# A nanobody against an actinomycete inorganic pyrophosphatase

The target was inorganic pyrophosphatase from Actinomycetes.

Target sequence: MTGTSDRYFAALDELVGTSRVVIDRPAGTAHPRVPQAIYPLDYGYLDGTTGGDGDGIDVFVGVEEGLGVVGVLLTADVAKRDVEVKVLLDCSALEIVAARAFVSEVLEIGGVLVRRSPEREQAG

Starting nanobody sequence: QVQLQESGGGLVQAGGSLRLSCAASGTISSISVSGWYRQAPGKEREFVAAISYRGFTSYADSVKGRFTISRDNAKNTVYLQMNSLKPEDTAVYYCAVLDLSIRDRQRRLYWGQGTQVTVSS

Co-folded model of the target and the binder:
Amino acid sequence: MTGTSDRYFAALDELVGTSRVVIDRPAGTAHPRVPQAIYPLDYGYLDGTTGGDGDGIDVFVGVEEGLGVVGVLLTADVAKRDVEVKVLLDCSALEIVAARAFVSEVLEIGGVLVRRSPEREQAG
Amino acid sequence: QVQLQESGGGLVQAGGSLRLSCAASGTISSISVSGWYRQAPGKEREFVAAISYRGFTSYADSVKGRFTISRDNAKNTVYLQMNSLKPEDTAVYYCAVLDLSIRDRQRRLYWGQGTQVTVSS
Repeated sequence: MTGTSDRYFAALDELVGTSRVVIDRPAGTAHPRVPQAIYPLDYGYLDGTTGGDGDGIDVFVGVEEGLGVVGVLLTADVAKRDVEVKVLLDCSALEIVAARAFVSEVLEIGGVLVRRSPEREQAG
Repeated sequence: QVQLQESGGGLVQAGGSLRLSCAASGTISSISVSGWYRQAPGKEREFVAAISYRGFTSYADSVKGRFTISRDNAKNTVYLQMNSLKPEDTAVYYCAVLDLSIRDRQRRLYWGQGTQVTVSS
């Protein structure tokens, strides 16, 4: 299990490192389909990749520059009939909670957090 | 500027309960996240629990089922109810607020001064 997760996140590191991150929903702006839903973090995509909606892979970007990929949100949206991966880039623990709350409580989309484990997992 | 004041710490026997409060002295936005961290002597500060403005909660595995975070937005206060306390819960507990509405380009993270919790066997 650890080796499989490590390979997954290493691949995401490479995709992030070789792609341009484009922010098209800055923090404080409204969701295009749910106007009362305000993005808590910068949100956008990895240009040059293919995600679940045909555009680039989605990303939430925090302020901990250099922290890198810290996890993903796996979403399943019955109304759109799709599943997506949303990368958590440079997000602190509190920013991860903000992104989860936005997806789960504001957008009401089913979502699962997969945290990237440090090299040696510590009790949380 | 937001200032955070923790209260409710103290000495308690194992198996006992404490309730921590964190009162904020400023405006906290609807896109804020409030939480608790703790630091035991000789250890790094670790995440305990967090709550979004709308009430979404997250907990560290070591406290799930024993600790409950809640908030009262009218009082600008966040609470940590700690039940079934163990000696390993002994630490200074710090309130933190991440206010994502801050006008500059960087998000703001605020810390309280901490409150001591000591759990005796």

All structures and binding outcomes described here were computed by a predictive model rather than measured.

## Side chains of CDR1 and CDR2

The first variant carried Val33Leu in the binder's CDR1 (numbering is sequential along each chain), and it was predicted to be severely damaging. In the parent, Val33 rested against Leu94, Val97 and Ala98 on a target helix. With leucine, the model could no longer place the nanobody reliably. Leucine is also hydrophobic but reaches farther than valine, so the likely problem was a lack of room. The starting design remained the parent.

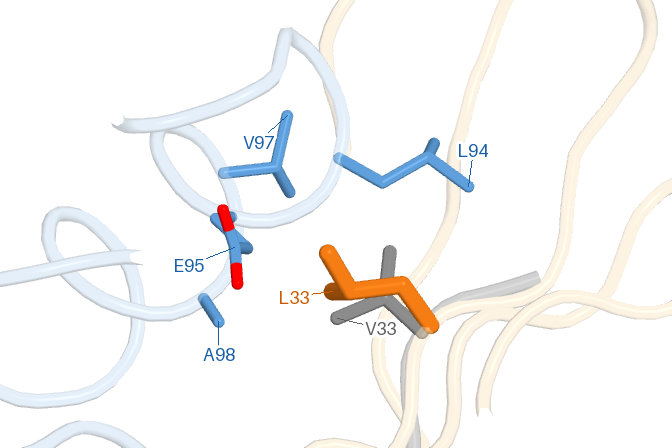
Val33Leu laid onto the parent's pose, with the old side chain in gray, the new one in orange, and target Leu94, Glu95, Val97 and Ala98 in blue. Dashes in these pictures mark polar contacts in a single prediction; the description keeps to bonds found in a majority of the models.

With Ile31Leu, also in CDR1, computed binding went up. Isoleucine had only grazed Ile38 in a target loop, whereas leucine settled against it. The two side chains are isomers that branch at different carbons, so this was a change of shape at constant size, though the closer contact need not have caused the gain. This variant became the parent.

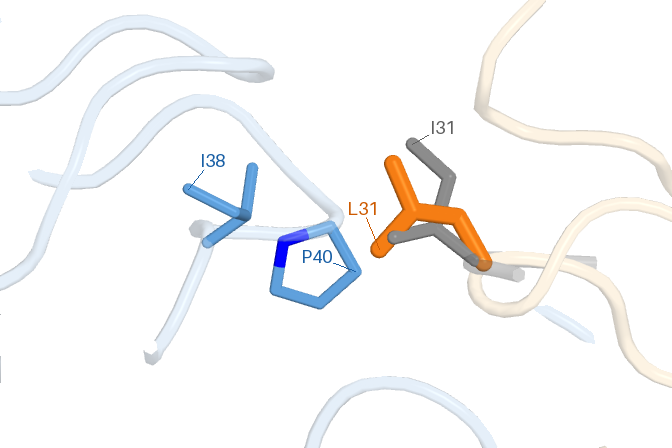
Ile31Leu beside target Ile38 and Pro40.

Tyr59Phe in CDR2 was predicted to be neutral. The tyrosine had no lasting contact with the target, and phenylalanine merely brushed target Arg115. The hydroxyl that distinguishes them apparently did little for the interface, and the parent kept Tyr59.

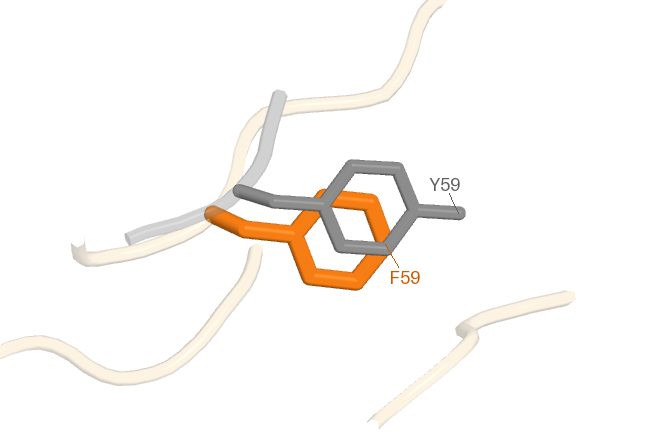
Tyr59Phe, with no target residue near enough to be drawn.

## CDR3, CDR1 and the target surface they face

Computed binding fell steeply with Leu98Val in CDR3. The binder's Leu98 had lain against both Leu94 and Glu95 of the target helix, but the shorter valine reached only Leu94. A new contact between binder Arg108 and target Val63 did not compensate. Leucine's length probably filled this part of the interface, and it was retained.

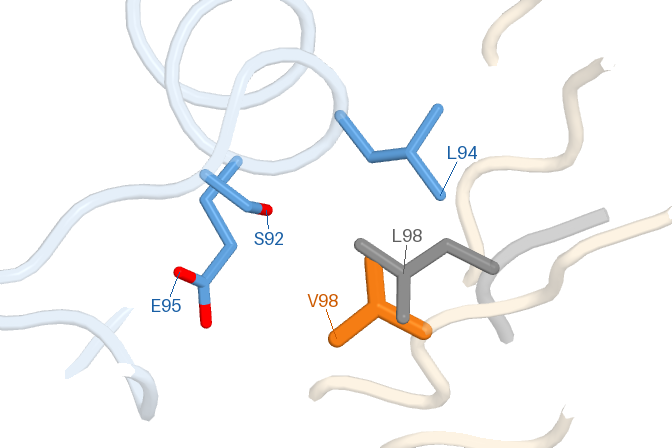
Leu98Val with target Ser92, Leu94 and Glu95.

The modelled interface deteriorated with Leu109Ala, farther along CDR3. Leu109 had lightly touched target Leu94, while alanine made no consistent contact. Elsewhere, binder Arg105 gained a salt bridge to target Asp42, but binder Leu31 lost its packing against target Ile38. These distant changes suggested that Leu109 helped to position the binding loops. The mutation was dropped.

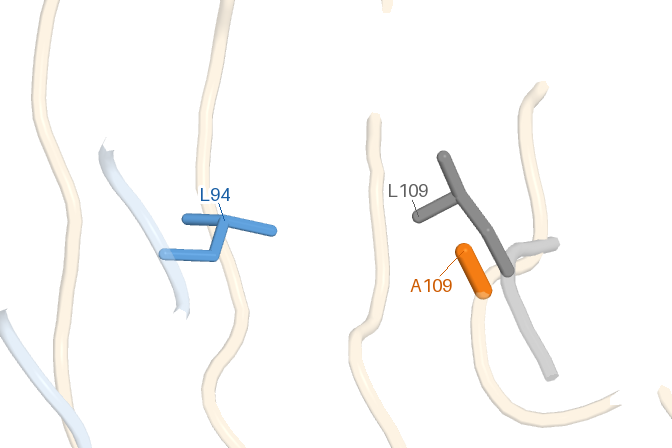
Leu109Ala near target Leu94.

Ser101Asp in CDR3 was predicted to be advantageous. Neither serine nor aspartate held a contact with the target, but the nanobody shifted its pose. Binder Leu100 and Arg107 both came to lie against target Ala27, and Arg107 formed a salt bridge with target Asp42, while binder Arg105 left target Val63. The effect therefore seemed indirect: a negative charge in this arginine-rich loop may have favored a shape that presented Arg107 to the target. Asp101 joined Leu31 in the parent.

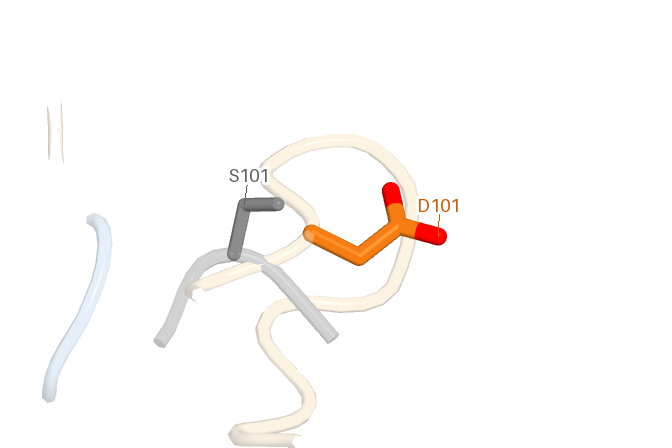
Ser101Asp, with no target residue within drawing distance.

Back in CDR1, Leu31Val was predicted to be tolerated, with computed binding about level with the parent's. Valine only skimmed target Ile38, where leucine had packed against it. The original isoleucine had made a similarly light contact yet fared worse than leucine, so contact with Ile38 alone did not explain the preferences at this position. Leu31 stayed.

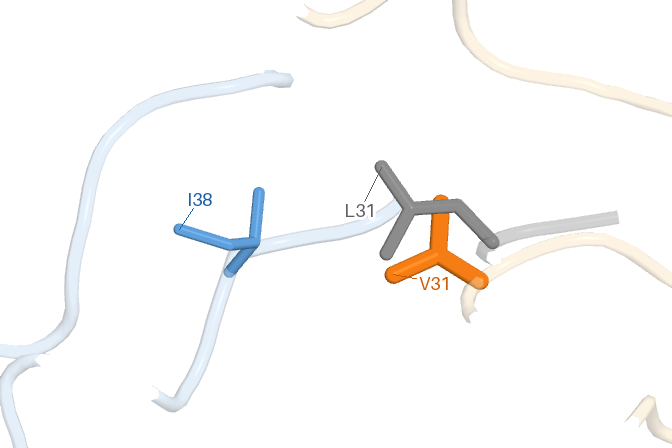
Leu31Val next to target Ile38.

Arg107Asn in CDR3 made the nanobody less likely to bind, by the model. Arginine had packed against target Ala27 and Val63, paired with Asp42, and hydrogen-bonded to the backbone of Val61. Asparagine kept none of these contacts, the pose moved, and binder Leu100 came away from target Ala27. A short, neutral amide presumably could replace neither the reach nor the charge of arginine, which the parent retained.

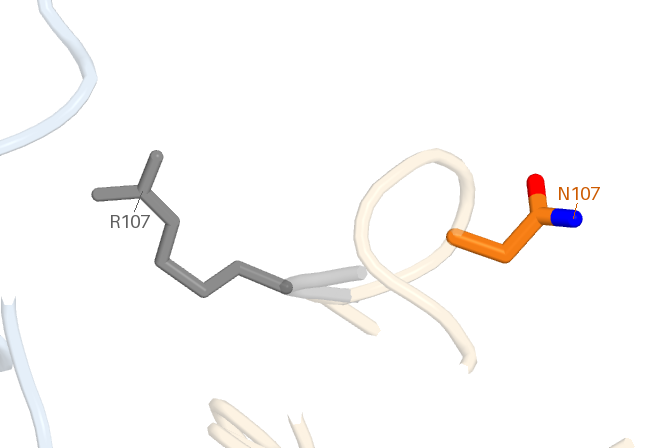
Arg107Asn, with the parent laid onto the new pose and no target residue close enough to show.

Val97Tyr, at the start of the binder's CDR3, was predicted to be strongly deleterious. This valine had made only glancing contact with target Leu94, and tyrosine found no stable partner on the target. The pose changed, binder Leu100 and Arg107 lost target Ala27, and the salt bridge from Arg107 to target Asp42 broke. The bulky ring may have disturbed the base of the loop, undoing the contacts that had arrived with Ser101Asp. The variant was set aside.

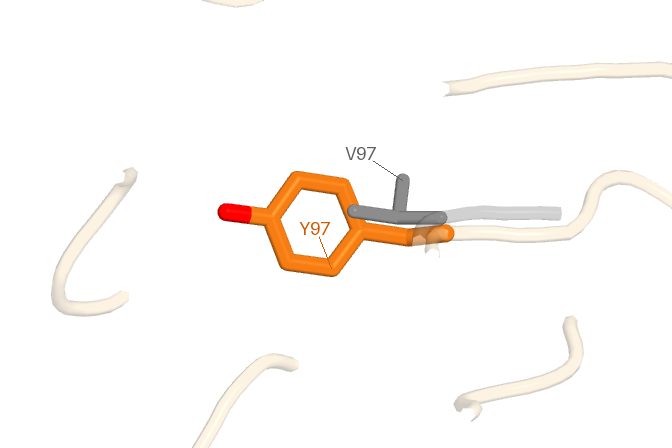
The binder's Val97Tyr, with no target residue near enough to appear.

Leu31Met left computed binding essentially unchanged. The flexible methionine kept the contact with target Ile38 and also reached Pro40, while binder Arg107 lost its contact with target Ala27. Leucine, valine and methionine had thus fared alike despite touching this target loop to different extents. The parent continued with leucine.

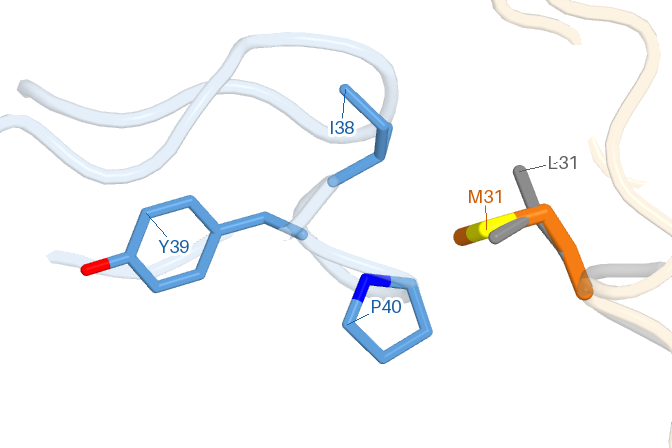
Leu31Met alongside target Ile38, Tyr39 and Pro40.

## Along the target helix

The modelled interface improved with Phe56Leu in CDR2. Phenylalanine had spread across target Val97, Arg100, Ala101 and Glu105. Leucine packed only against Arg100, although the hydrogen bond from its backbone to Glu105 persisted. Binder Ala50 also lost contact with target Val97. In exchange, binder Arg54 gained a hydrogen bond to the backbone of target Glu105, and the backbone of binder Thr57 gained one to target Arg100. The smaller side chain may have let CDR2 settle where its polar groups could meet the helix. Leu56 was carried forward with Leu31 and Asp101.

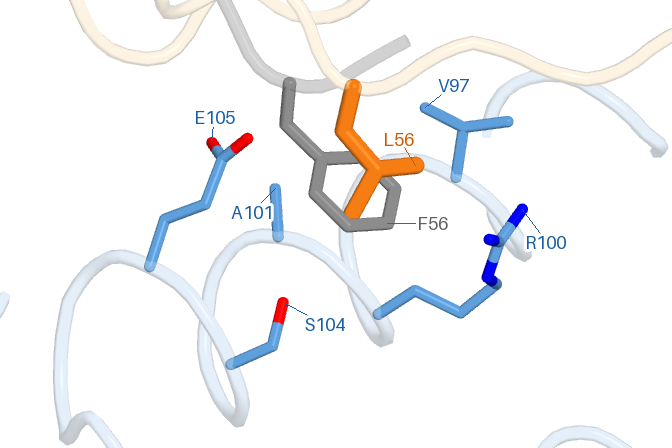
Phe56Leu with target Val97, Arg100, Ala101, Ser104 and Glu105.

Gly35Phe, at the end of CDR1, sent computed binding sharply down. Glycine had just brushed target Leu94, and the phenylalanine variant yielded no trustworthy pose. Because glycine has no side chain, it may have been leaving space that the target helix or neighboring binder residues needed. The parent was unchanged.

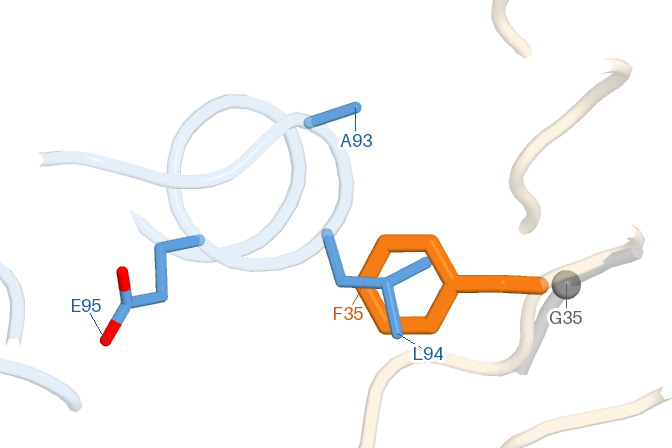
Gly35Phe laid onto the parent's pose, with target Ala93, Leu94 and Glu95.

Gly35Met was predicted to be highly damaging as well. In place of glycine's light touch on target Leu94, there was again no dependable arrangement of the complex. Methionine is slimmer and more flexible than phenylalanine, so the shared result pointed to added bulk as the problem, rather than anything peculiar to a ring. Gly35 was kept.

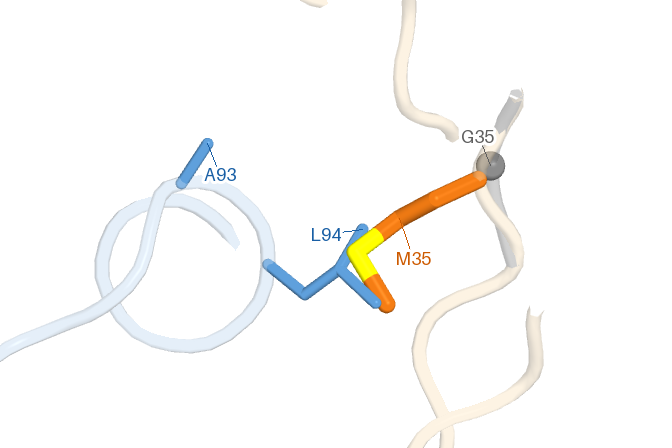
Gly35Met laid onto the parent's pose, with target Ala93 and Leu94.

At the adjacent position, Ser34Gly was predicted to be neutral. Serine and glycine each made only faint contact with target Leu94, which suggested that the serine side chain contributed little to the interface. The mutation was not adopted.

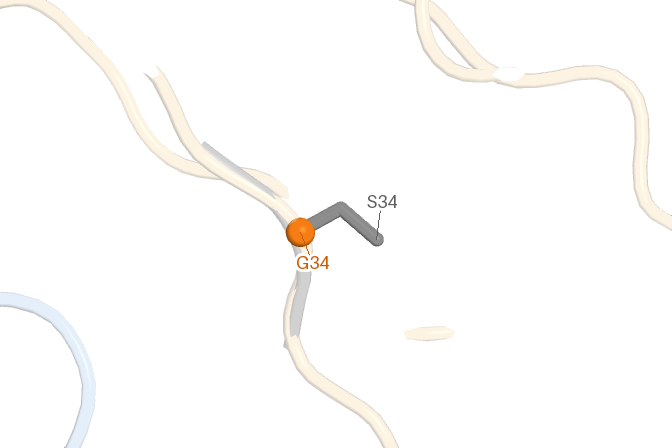
Ser34Gly, with no target residue close enough to be drawn.

## Polar side chains of CDR2 and CDR3

Computed binding held steady with Arg54Gly in CDR2. Arginine had leaned on target Glu105 and hydrogen-bonded to its backbone, whereas glycine scarcely reached it. That bond had appeared with Phe56Leu, but its apparent dispensability made it unlikely to be the sole source of the earlier gain. Arg54 remained in the parent.

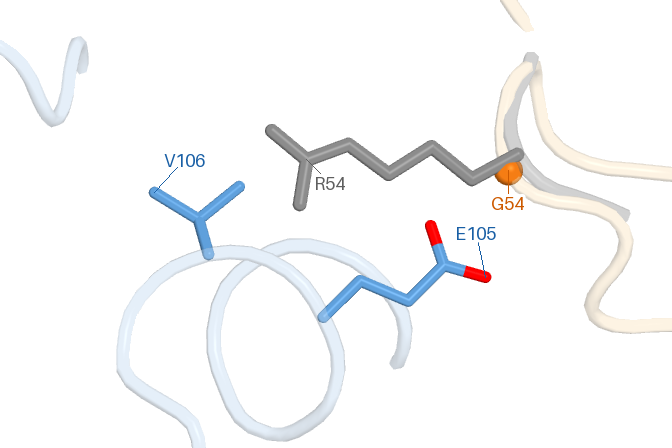
Arg54Gly near target Glu105 and Val106.

The Thr57Gln variant was about as likely to bind as the parent, by the model. The backbone hydrogen bond from Thr57 to target Arg100 gave way to a marginal contact. This CDR2 bond, too, seemed expendable when lost by itself. Threonine was retained.

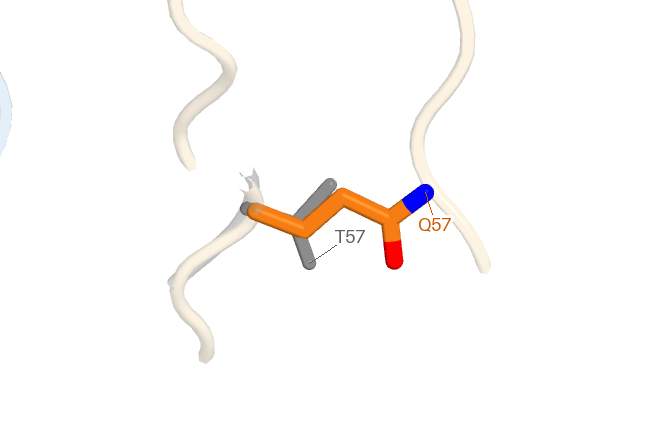
Thr57Gln, with no target residue within drawing range.

Arg108Tyr in CDR3 was predicted to be tolerated, without gain or loss. Neither side chain engaged the target steadily, which probably explained why exchanging a charge for an aromatic ring mattered so little, even directly beside the well-connected Arg107. The parent stood.

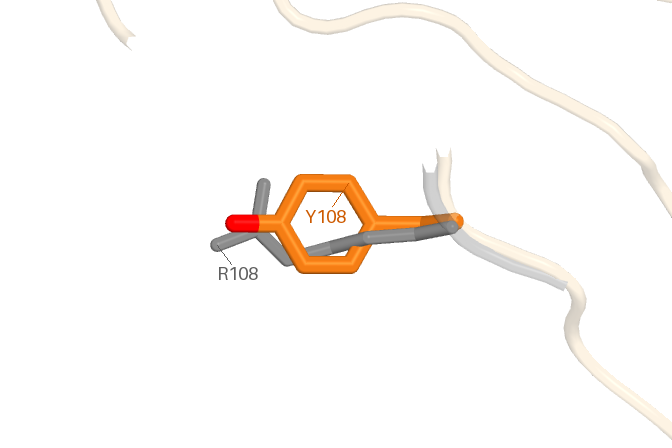
Arg108Tyr, with no target residue near enough to show.

## The whole interface

The best design combined Ile31Leu, Ser101Asp and Phe56Leu, and by the model it was far more likely to bind than the starting nanobody. Its interface was predicted with confidence.

Final nanobody sequence: QVQLQESGGGLVQAGGSLRLSCAASGTISSLSVSGWYRQAPGKEREFVAAISYRGLTSYADSVKGRFTISRDNAKNTVYLQMNSLKPEDTAVYYCAVLDLDIRDRQRRLYWGQGTQVTVSS

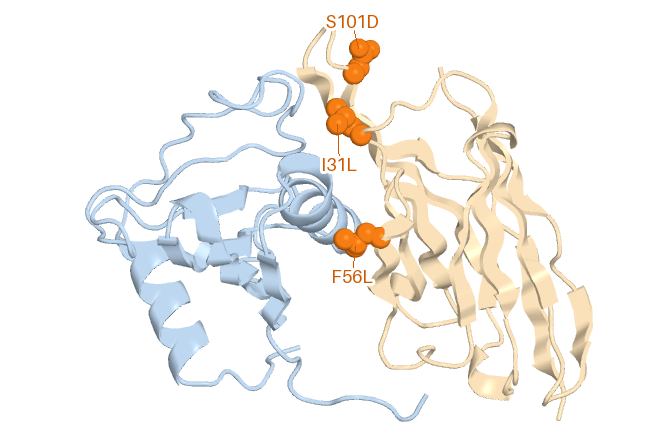
The final complex, with the target in pale blue, the binder in pale orange, and the side chains from Ile31Leu, Phe56Leu and Ser101Asp as orange spheres.

The predictions favored a closely fitted hydrophobic surface against the target helix. In the final design, binder Val33 covered target Leu94, Val97 and Ala98, and binder Leu98 met target Leu94 and Glu95. The framework residues Tyr37 and Phe47, which were never varied, lay against target Leu94 and Ala93, respectively. Size appeared critical here, with a compact valine preferred at binder position 33, the longer leucine at 98, and glycine at 35.

Farther along the helix, the model preferred leucine to phenylalanine at binder position 56. Hydrogen bonds surrounded it, running from binder Ser52, Arg54 and the Leu56 backbone to target Glu105, and from the binder's Thr57 backbone to target Arg100. Binder Ser58 added one to Arg115 on a target strand.

At the target loops, the predictions favored a long, positively charged side chain at binder position 107, where arginine finally packed against target Ala27 and formed salt bridges with Asp42 and the helix residue Glu95. Binder Leu100 and Arg105 rested on target Gly28, and aspartate at binder position 101 seemed to help indirectly. Near target Ile38, binder position 31 accepted leucine, valine or methionine, while the substitutions tried at 34, 54, 57, 59 and 108 made little difference.

The changes to avoid in the binder, according to the predictions, were added bulk at positions 33, 35 and 97, shorter side chains in place of Leu98 or Leu109, and the loss of Arg107's reach and charge.